Researcher: The target is a YlxR family protein from unclassified Eggerthella: MEKRTKQRTCIECRKACQKGELIRIVRTPDGQVEYDPSGKANGRGAYLCSLACLEKALQTHKLDKALRMKVNEEDNERIAQEVMSAVLD

The starting nanobody, numbered sequentially, is: QVQLAESGGGLVQPGGSLRLSCSASGGLYTVSILGWYRQAPGKQRELVASISSRSPSNTNYADSVKGRFTISRDNVEKRVYLEMNNLKPEDTAVYYCNAEAFVSQYWGQGTQVTVSS

Co-folded model of the target and the binder:
């Protein structure tokens, strides 16, 4: 039954995980970079299996390659803030 | 990748003032809290002051330093400061700069502050 639960590879650790268990960062068709907690936003996705992987990927600029765009400092700050808000109580 | 370096410690008489500075380098995007901790000989490391990386008016202080110490930050130069006024002998400790990220914490090497007659 894996057709309904697609797997994606974490861009940091390269581990394959179920899509619903991953943190998704998306490049939307309008060229915006944002955190996609729903997993349903249109556009190119980059996936991270954990906060630890996201932290390292942001620090080493791995989103640029994964999303095929320059992810500038303001985008990285916004993504980090969005994820922190979703995870921190 | 995040590196922290403290400066500004030293020997000062009671009632004196010092300003500690912490320079930060590396990918600070995931850092949500910056702060100062201290550790006196034979005691546990304790929070002195902290400041939100996103809301600079959101600060927290240990009760023992309220009204005497002020934490502040410079986002452009990636520095954190601790202004210490009306210093007391019980403030004697090694002071550490700290950054809290999503899952990691980063620490400086520490700077000694000694308050003695």
């Amino acid at each position: 039954m894996e057709k309904r639960t697609k797997q994606r590879t974490c861009i940091e650790c390269r581990k394959a995980c179920q899509k619903g268990e991953l943190i998704r960062i998306v490049r939307t068709p309008d060229g915006q970079v944002e955190y996609d907690p729903s997993g349903k936003a249109n556009g190119r996705g980059a996936y991270l299996c954990s906060l630890a992987c996201l932290e390292k990927a942001l620090q080493t600029h791995k989103l640029d390659k994964a999303l095929r765009m320059k992810v500038n400092e303001e985008d990285n700050e916004r993504i980090a803030q969005e994820v922190m808000s979703a995870v921190l109580d | 990748q995040v590196q922290l370096a403290e400066s500004g410690g030293g020997l000062v008489q009671p009632g004196g003032s010092l300003r500690l500075s912490c320079s930060a380098s590396g990918g600070l995007y995931t850092v949500s809290i910056l702060g100062w901790y201290r550790q006196a000989p034979g005691k546990q490391r304790e929070l002195v002051a902290s400041i939100s990386s996103r809301s600079p008016s959101n600060t927290n202080y240990a009760d023992s330093v309220k009204g005497r110490f002020t934490i502040s930050r410079d986002n452009v130069e990636k520095r954190v400061y601790l202004e210490m006024n009306n210093l007391k002998p019980e403030d004697t400790a090694v002071y550490y700069c700290n950054a809290e990220a999503f899952v990691s914490q980063y620490w400086g090497q520490g700077t000694q502050v000694t308050v003695s007659s």

Modeller: All structures here are computer models, and the effects on binding are predicted from them, not measured.

Researcher: What does A101G+S104Y do in the binder's CDR3?

Modeller: Ala101 only grazes target Glu55, while Ser104 hydrogen-bonds to it. The pair gives a predicted gain and becomes the incumbent, the design that further swaps build on. Tyr104 lies against target Ala52, Glu55 and Lys56 and bonds to Glu55 through its backbone, and binder Thr30 gains a hydrogen bond to target Gln59. The ring probably helps by covering more helix, though Gly101 may contribute.

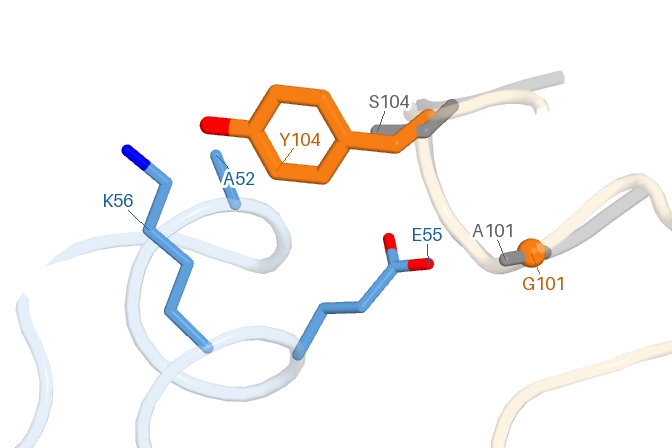
A101G+S104Y is shown with old side chains gray, new ones orange, and target Ala52, Glu55 and Lys56 blue. Here and below, any dashes link polar atoms that lie close in one sampled model; a bond that most other predictions lack is treated as absent in the text.

Researcher: How about Y29T+Y104M?

Modeller: Tyr29, in CDR1, rests against target Leu58, Glu73, Asn76 and Glu77 and hydrogen-bonds to Glu73, while Tyr104 has the contacts just described. Predicted binding is sharply reduced, and no reliable pose emerges. Losing both rings probably removes too much packing surface.

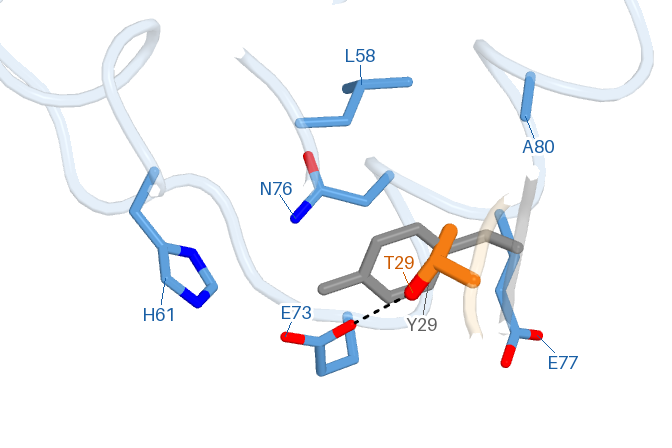
Y29T appears with target Leu58, Glu73, Asn76 and Glu77.

Researcher: And Y29R+R54N?

Modeller: Tyr29 holds that same patch, and Arg54 in CDR2 brushes target Ala80, Gln81 and Met84. This is a large predicted loss, with no dependable pose. Arginine might seem suited to the glutamates near position 29, but it may be a poor substitute for a flat ring.

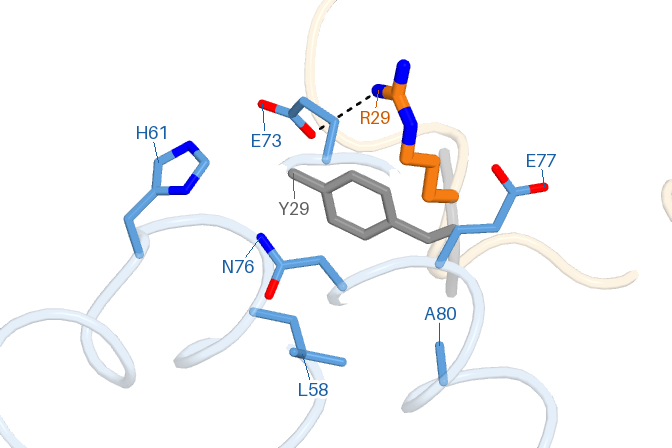
Y29R is drawn with target Leu58, Glu73, Asn76 and Glu77.

Researcher: What comes of G101T+Y104H?

Modeller: Gly101 skims target Glu55, and Tyr104 covers target Ala52, Glu55 and Lys56. Predicted binding is reduced, so the incumbent stays. Thr101 gains a hydrogen bond to Glu55, but His104 hardly reaches that residue. Binder Thr30 loses target Leu58 and Gln59, and binder Tyr106 loses its bond to Glu55. The new bond apparently cannot repay those losses.

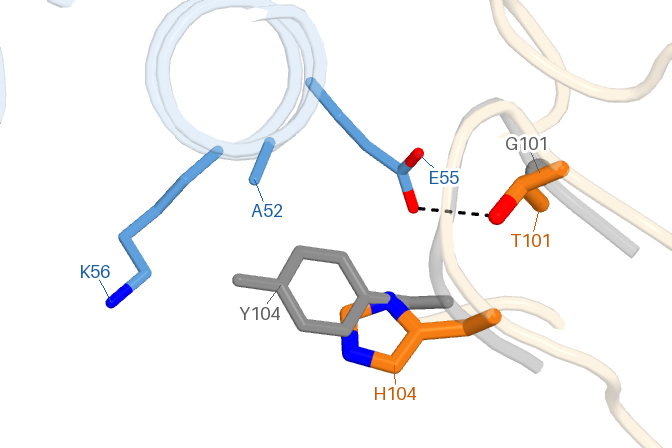
G101T+Y104H is shown beside target Ala52, Glu55 and Lys56.

Researcher: What about Y29R+G101R?

Modeller: These replace the ring against target Glu73 and Glu77 and the glycine beside target Glu55. A large predicted loss follows, and the binder cannot be placed with confidence. Opposite charges alone seem insufficient, and arginine may crowd position 101.

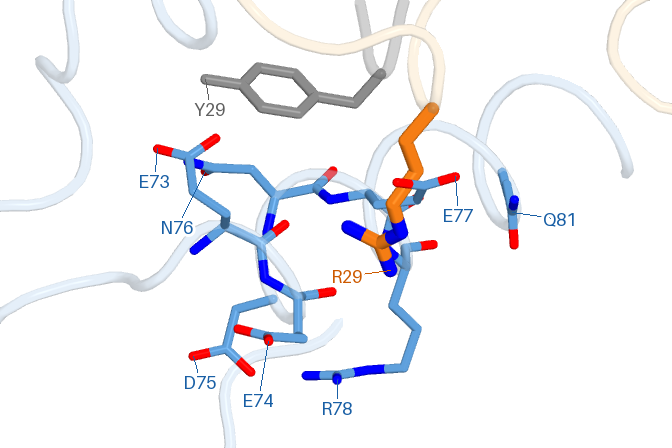
Y29R is overlaid on the earlier design's pose, with target Glu73, Asn76 and Glu77.

Researcher: How does Y104W+Y106K fare?

Modeller: Tyr104 lies along the target helix at Glu55, and Tyr106 hydrogen-bonds to target Glu55 and Gln59. Predicted binding falls steeply, leaving no trustworthy pose. Tryptophan may be too bulky, or lysine unwelcome near target Lys56, but the trial cannot separate them.

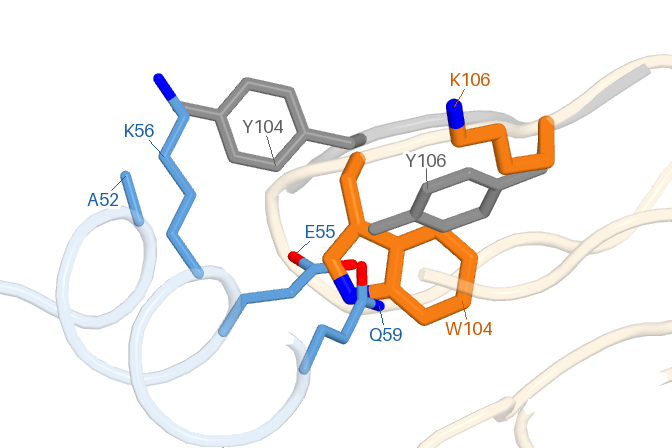
Y104W+Y106K is laid onto the earlier design's pose, with target Ala52, Glu55, Lys56 and Gln59.

Researcher: And F102L+V103I?

Modeller: Phe102 nestles among target Leu51, Leu54, Glu55, Leu58, Ala80 and Met84, and Val103 touches target Leu51 and Ala52. Both backbones hydrogen-bond to Glu55. The result is a large predicted loss, without a settled pose. Both swaps stay hydrophobic, which suggests that this mostly nonpolar patch also selects for shape.

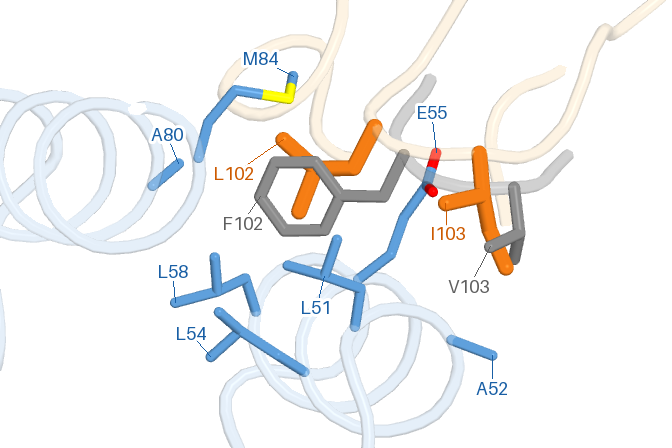
F102L+V103I appears among target Leu51, Ala52, Leu54, Glu55, Leu58, Ala80 and Met84.

Researcher: What happens with S32N+Y106L?

Modeller: Ser32 has no lasting target contact, while Tyr106 hydrogen-bonds to target Glu55 and Gln59. Predicted binding is greatly improved, making this the incumbent. Asn32 just reaches target Leu88, and Leu106 has no steady partner. Elsewhere, binder Leu28 and Tyr29 settle against Gln59, with Tyr29 adding a backbone hydrogen bond. Binder Thr30 releases target Leu58 and Gln59, and Phe102 leaves target Leu54. Removing Tyr106 may free Gln59 for a better fit with CDR1, though neither swap is tested alone.

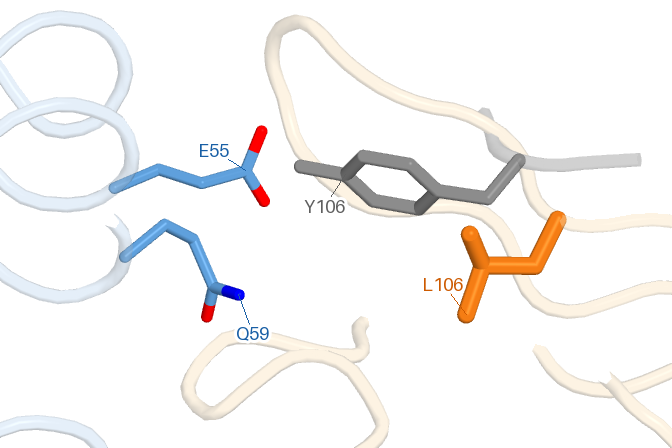
Y106L is shown with target Glu55 and Gln59.

Researcher: What does T30A+E100K do?

Modeller: Thr30 now hydrogen-bonds to target Glu55 and presses against it, Ala80 and Met84. Binder Glu100 makes no consistent target contact. Predicted binding is much reduced, and the pose is uncertain. The lost threonine contacts may matter, or reversing the charge at 100 may disturb CDR3.

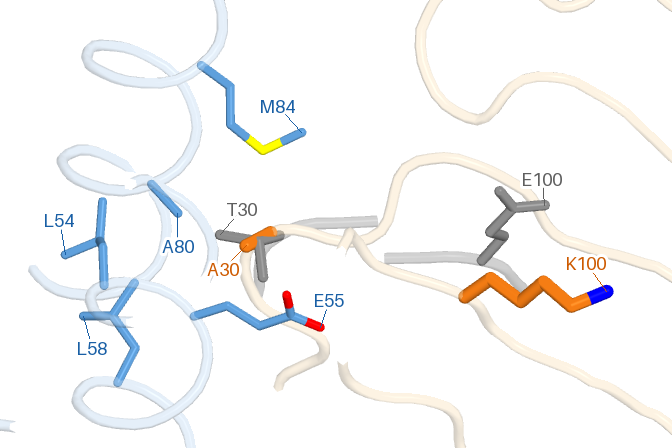
T30A+E100K is drawn with target Glu55, Ala80 and Met84.

Researcher: How about V31W+N32F?

Modeller: Val31 lightly touches target Met84, as Asn32 does target Leu88. The pair brings a large predicted loss. Phe32 lies against target Ala80, Gln81 and Met84, and binder Phe102 gains packing, but Trp31 finds no stable partner. Binder Tyr29 loses backbone hydrogen bonds to target Gln59 and Gln81, so the added bulk may push CDR1 out of position.

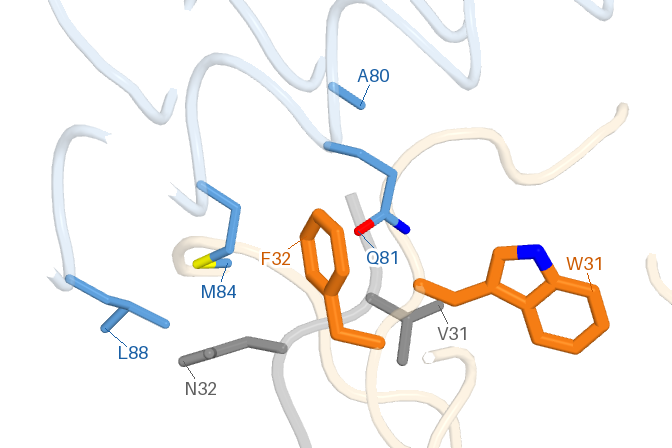
V31W+N32F appears with target Ala80, Gln81, Met84 and Leu88.

Researcher: And T30A+Q105E?

Modeller: Thr30 contacts target Glu55, Ala80 and Met84, whereas Gln105 has no regular partner on the target. Predicted binding drops heavily. Ala30 touches Met84 and bonds to Glu55 through its backbone, and Glu105 stays unengaged. Binder Leu28 loses its packing and Tyr29 its backbone bond at target Gln59, while binder Arg54 leaves target Ser85. A looser hold on Gln59 may be the cost.

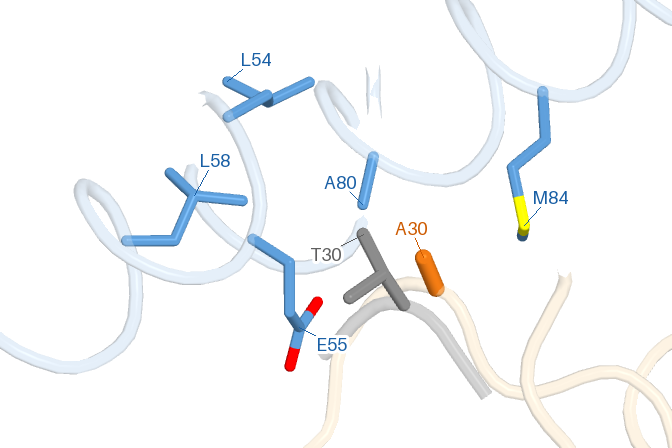
T30A is shown with target Leu54, Glu55, Leu58, Ala80 and Met84.

Researcher: What about T30A+L106E?

Modeller: Thr30 starts with those same contacts, and Leu106 has none that persist. This is a predicted gain, and the new incumbent. Ala30 rests on target Glu55, while Glu106 finds no steady partner. Binder Phe102 loses packing and Tyr104 a backbone bond at Glu55, and Arg54 again leaves target Ser85, so the contacts do not explain the gain. Since T30A also appears in two large predicted losses, its companion swap seems decisive.

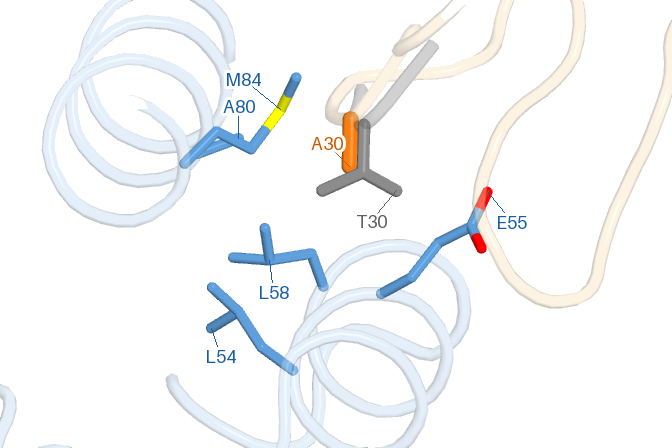
T30A is drawn beside target Leu54, Glu55, Leu58, Ala80 and Met84.

Researcher: What comes of G27K+Y29E?

Modeller: Both old residues hydrogen-bond to target Gln59 through their backbones, and Tyr29 still covers target Leu58, Glu73, Asn76 and Glu77. Predicted binding is greatly reduced, with no convincing pose. Glutamate removes the ring and probably repels the acidic patch, while lysine may restrict a backbone shape that glycine allows.

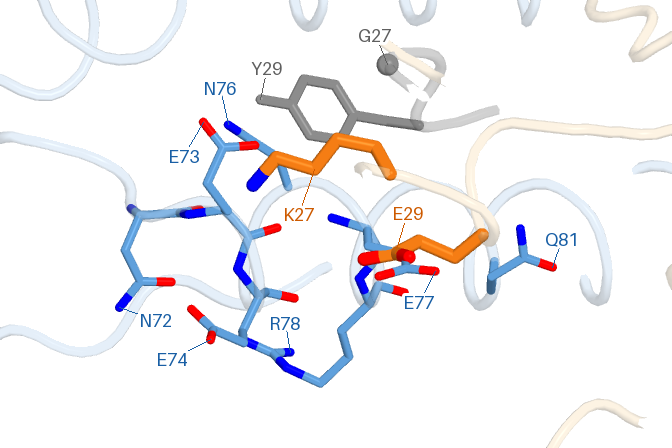
G27K+Y29E is overlaid on the earlier design's pose, with target Glu73, Asn76 and Glu77.

Researcher: How does V31F+F102K fare?

Modeller: Val31 grazes target Gln81 and Met84. Phe102 now sits against target Leu51, Ala52, Met84 and Leu88, its backbone bonded to target Glu55. The predicted loss is large, and no clear pose remains. Burying lysine's charge in that nonpolar patch is probably costly, though Phe31 may also interfere.

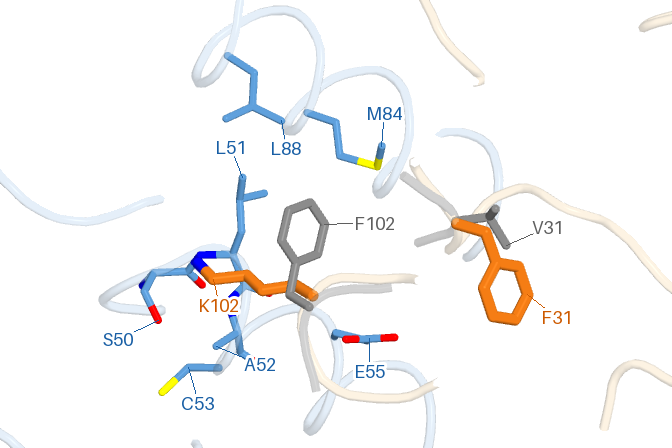
V31F+F102K is laid onto the earlier design's pose, with target Leu51, Ala52, Glu55, Met84 and Leu88.

Researcher: And A30S+Y104S?

Modeller: Ala30 touches target Glu55, and Tyr104 spans target Glu55, Lys56 and Gln59. Predicted binding is strongly reduced. Ser30 still touches Glu55 and Ser104 hydrogen-bonds to it, while binder Asn32 and Phe102 gain packing. However, binder Gly27 and Tyr29 lose their backbone bonds to Gln59, and framework Lys78 loses its salt bridge to target Glu77. A small polar side chain apparently cannot replace the ring's support, though Ser30 may share the blame.

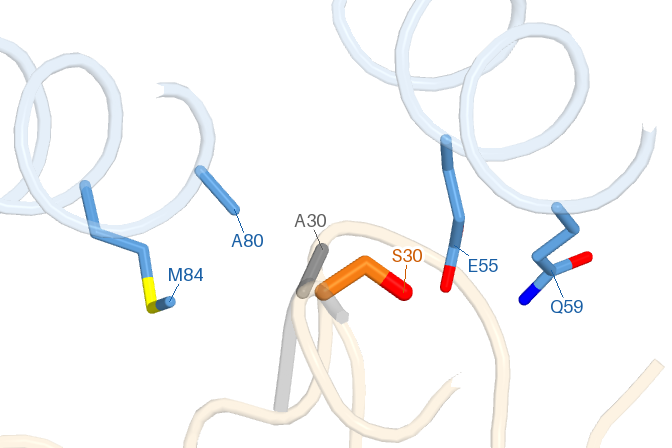
A30S appears with target Glu55, Gln59, Ala80 and Met84.

Researcher: What does L28H+Y104N do?

Modeller: Leu28 brushes target Glu55 and Gln59, and Tyr104 covers both along with target Lys56. A large predicted loss leaves the incumbent in place. There is no reliable pose to interpret, but the result fits the other trials that replace Tyr104.

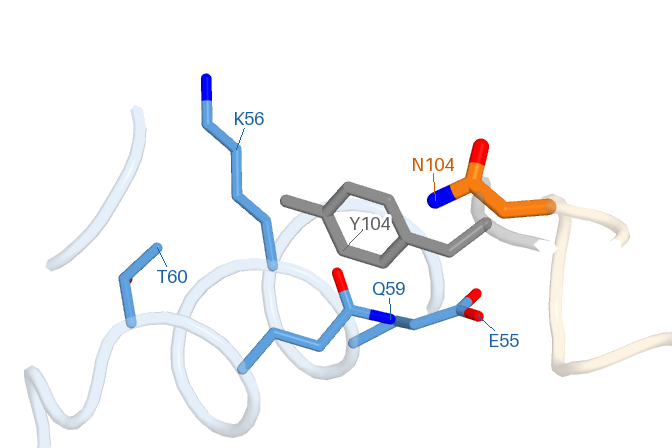
Y104N is shown with target Glu55, Lys56, Gln59 and Thr60.

Researcher: Which design is best overall?

Modeller: The incumbent carrying T30A+S32N+A101G+S104Y+Y106E, which has a confidently modelled interface and a large predicted gain over the start. Its sequence is: QVQLAESGGGLVQPGGSLRLSCSASGGLYAVNILGWYRQAPGKQRELVASISSRSPSNTNYADSVKGRFTISRDNVEKRVYLEMNNLKPEDTAVYYCNAEGFVYQEWGQGTQVTVSS

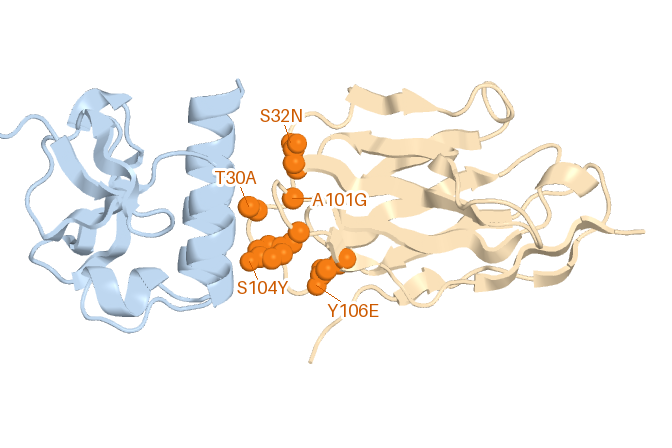
The whole final complex shows the target in pale blue, the binder in pale orange, and side chains that differ from the start as orange spheres.

Researcher: What does this target want from a binder?

Modeller: The predictions favor aromatic rings laid against its helices. Binder Tyr29 covers target Leu58, Gln59, Glu73, Asn76 and Glu77 and hydrogen-bonds to Glu73. Phe102 occupies the target's nonpolar patch of Leu51, Ala52, Met84 and Leu88, with compact Val103 alongside, and Tyr104 lies across target Glu55, Lys56 and Gln59.

They also favor backbone hydrogen bonds from binder Gly27 and Tyr29 to target Gln59, and from binder Phe102 and Val103 to target Glu55. The binder's positive Arg54 and Lys78 add salt bridges to target Asp89 and Glu77, respectively. Binder positions 30 and 101 are small in the best design, and position 106 needs no direct contact.

The predictions disfavor replacing those rings, even with a complementary charge, as well as adding bulk at binder positions 31 and 32 or putting charge into the nonpolar patch. Every trial pairs two swaps, so each preference at a single position remains an inference.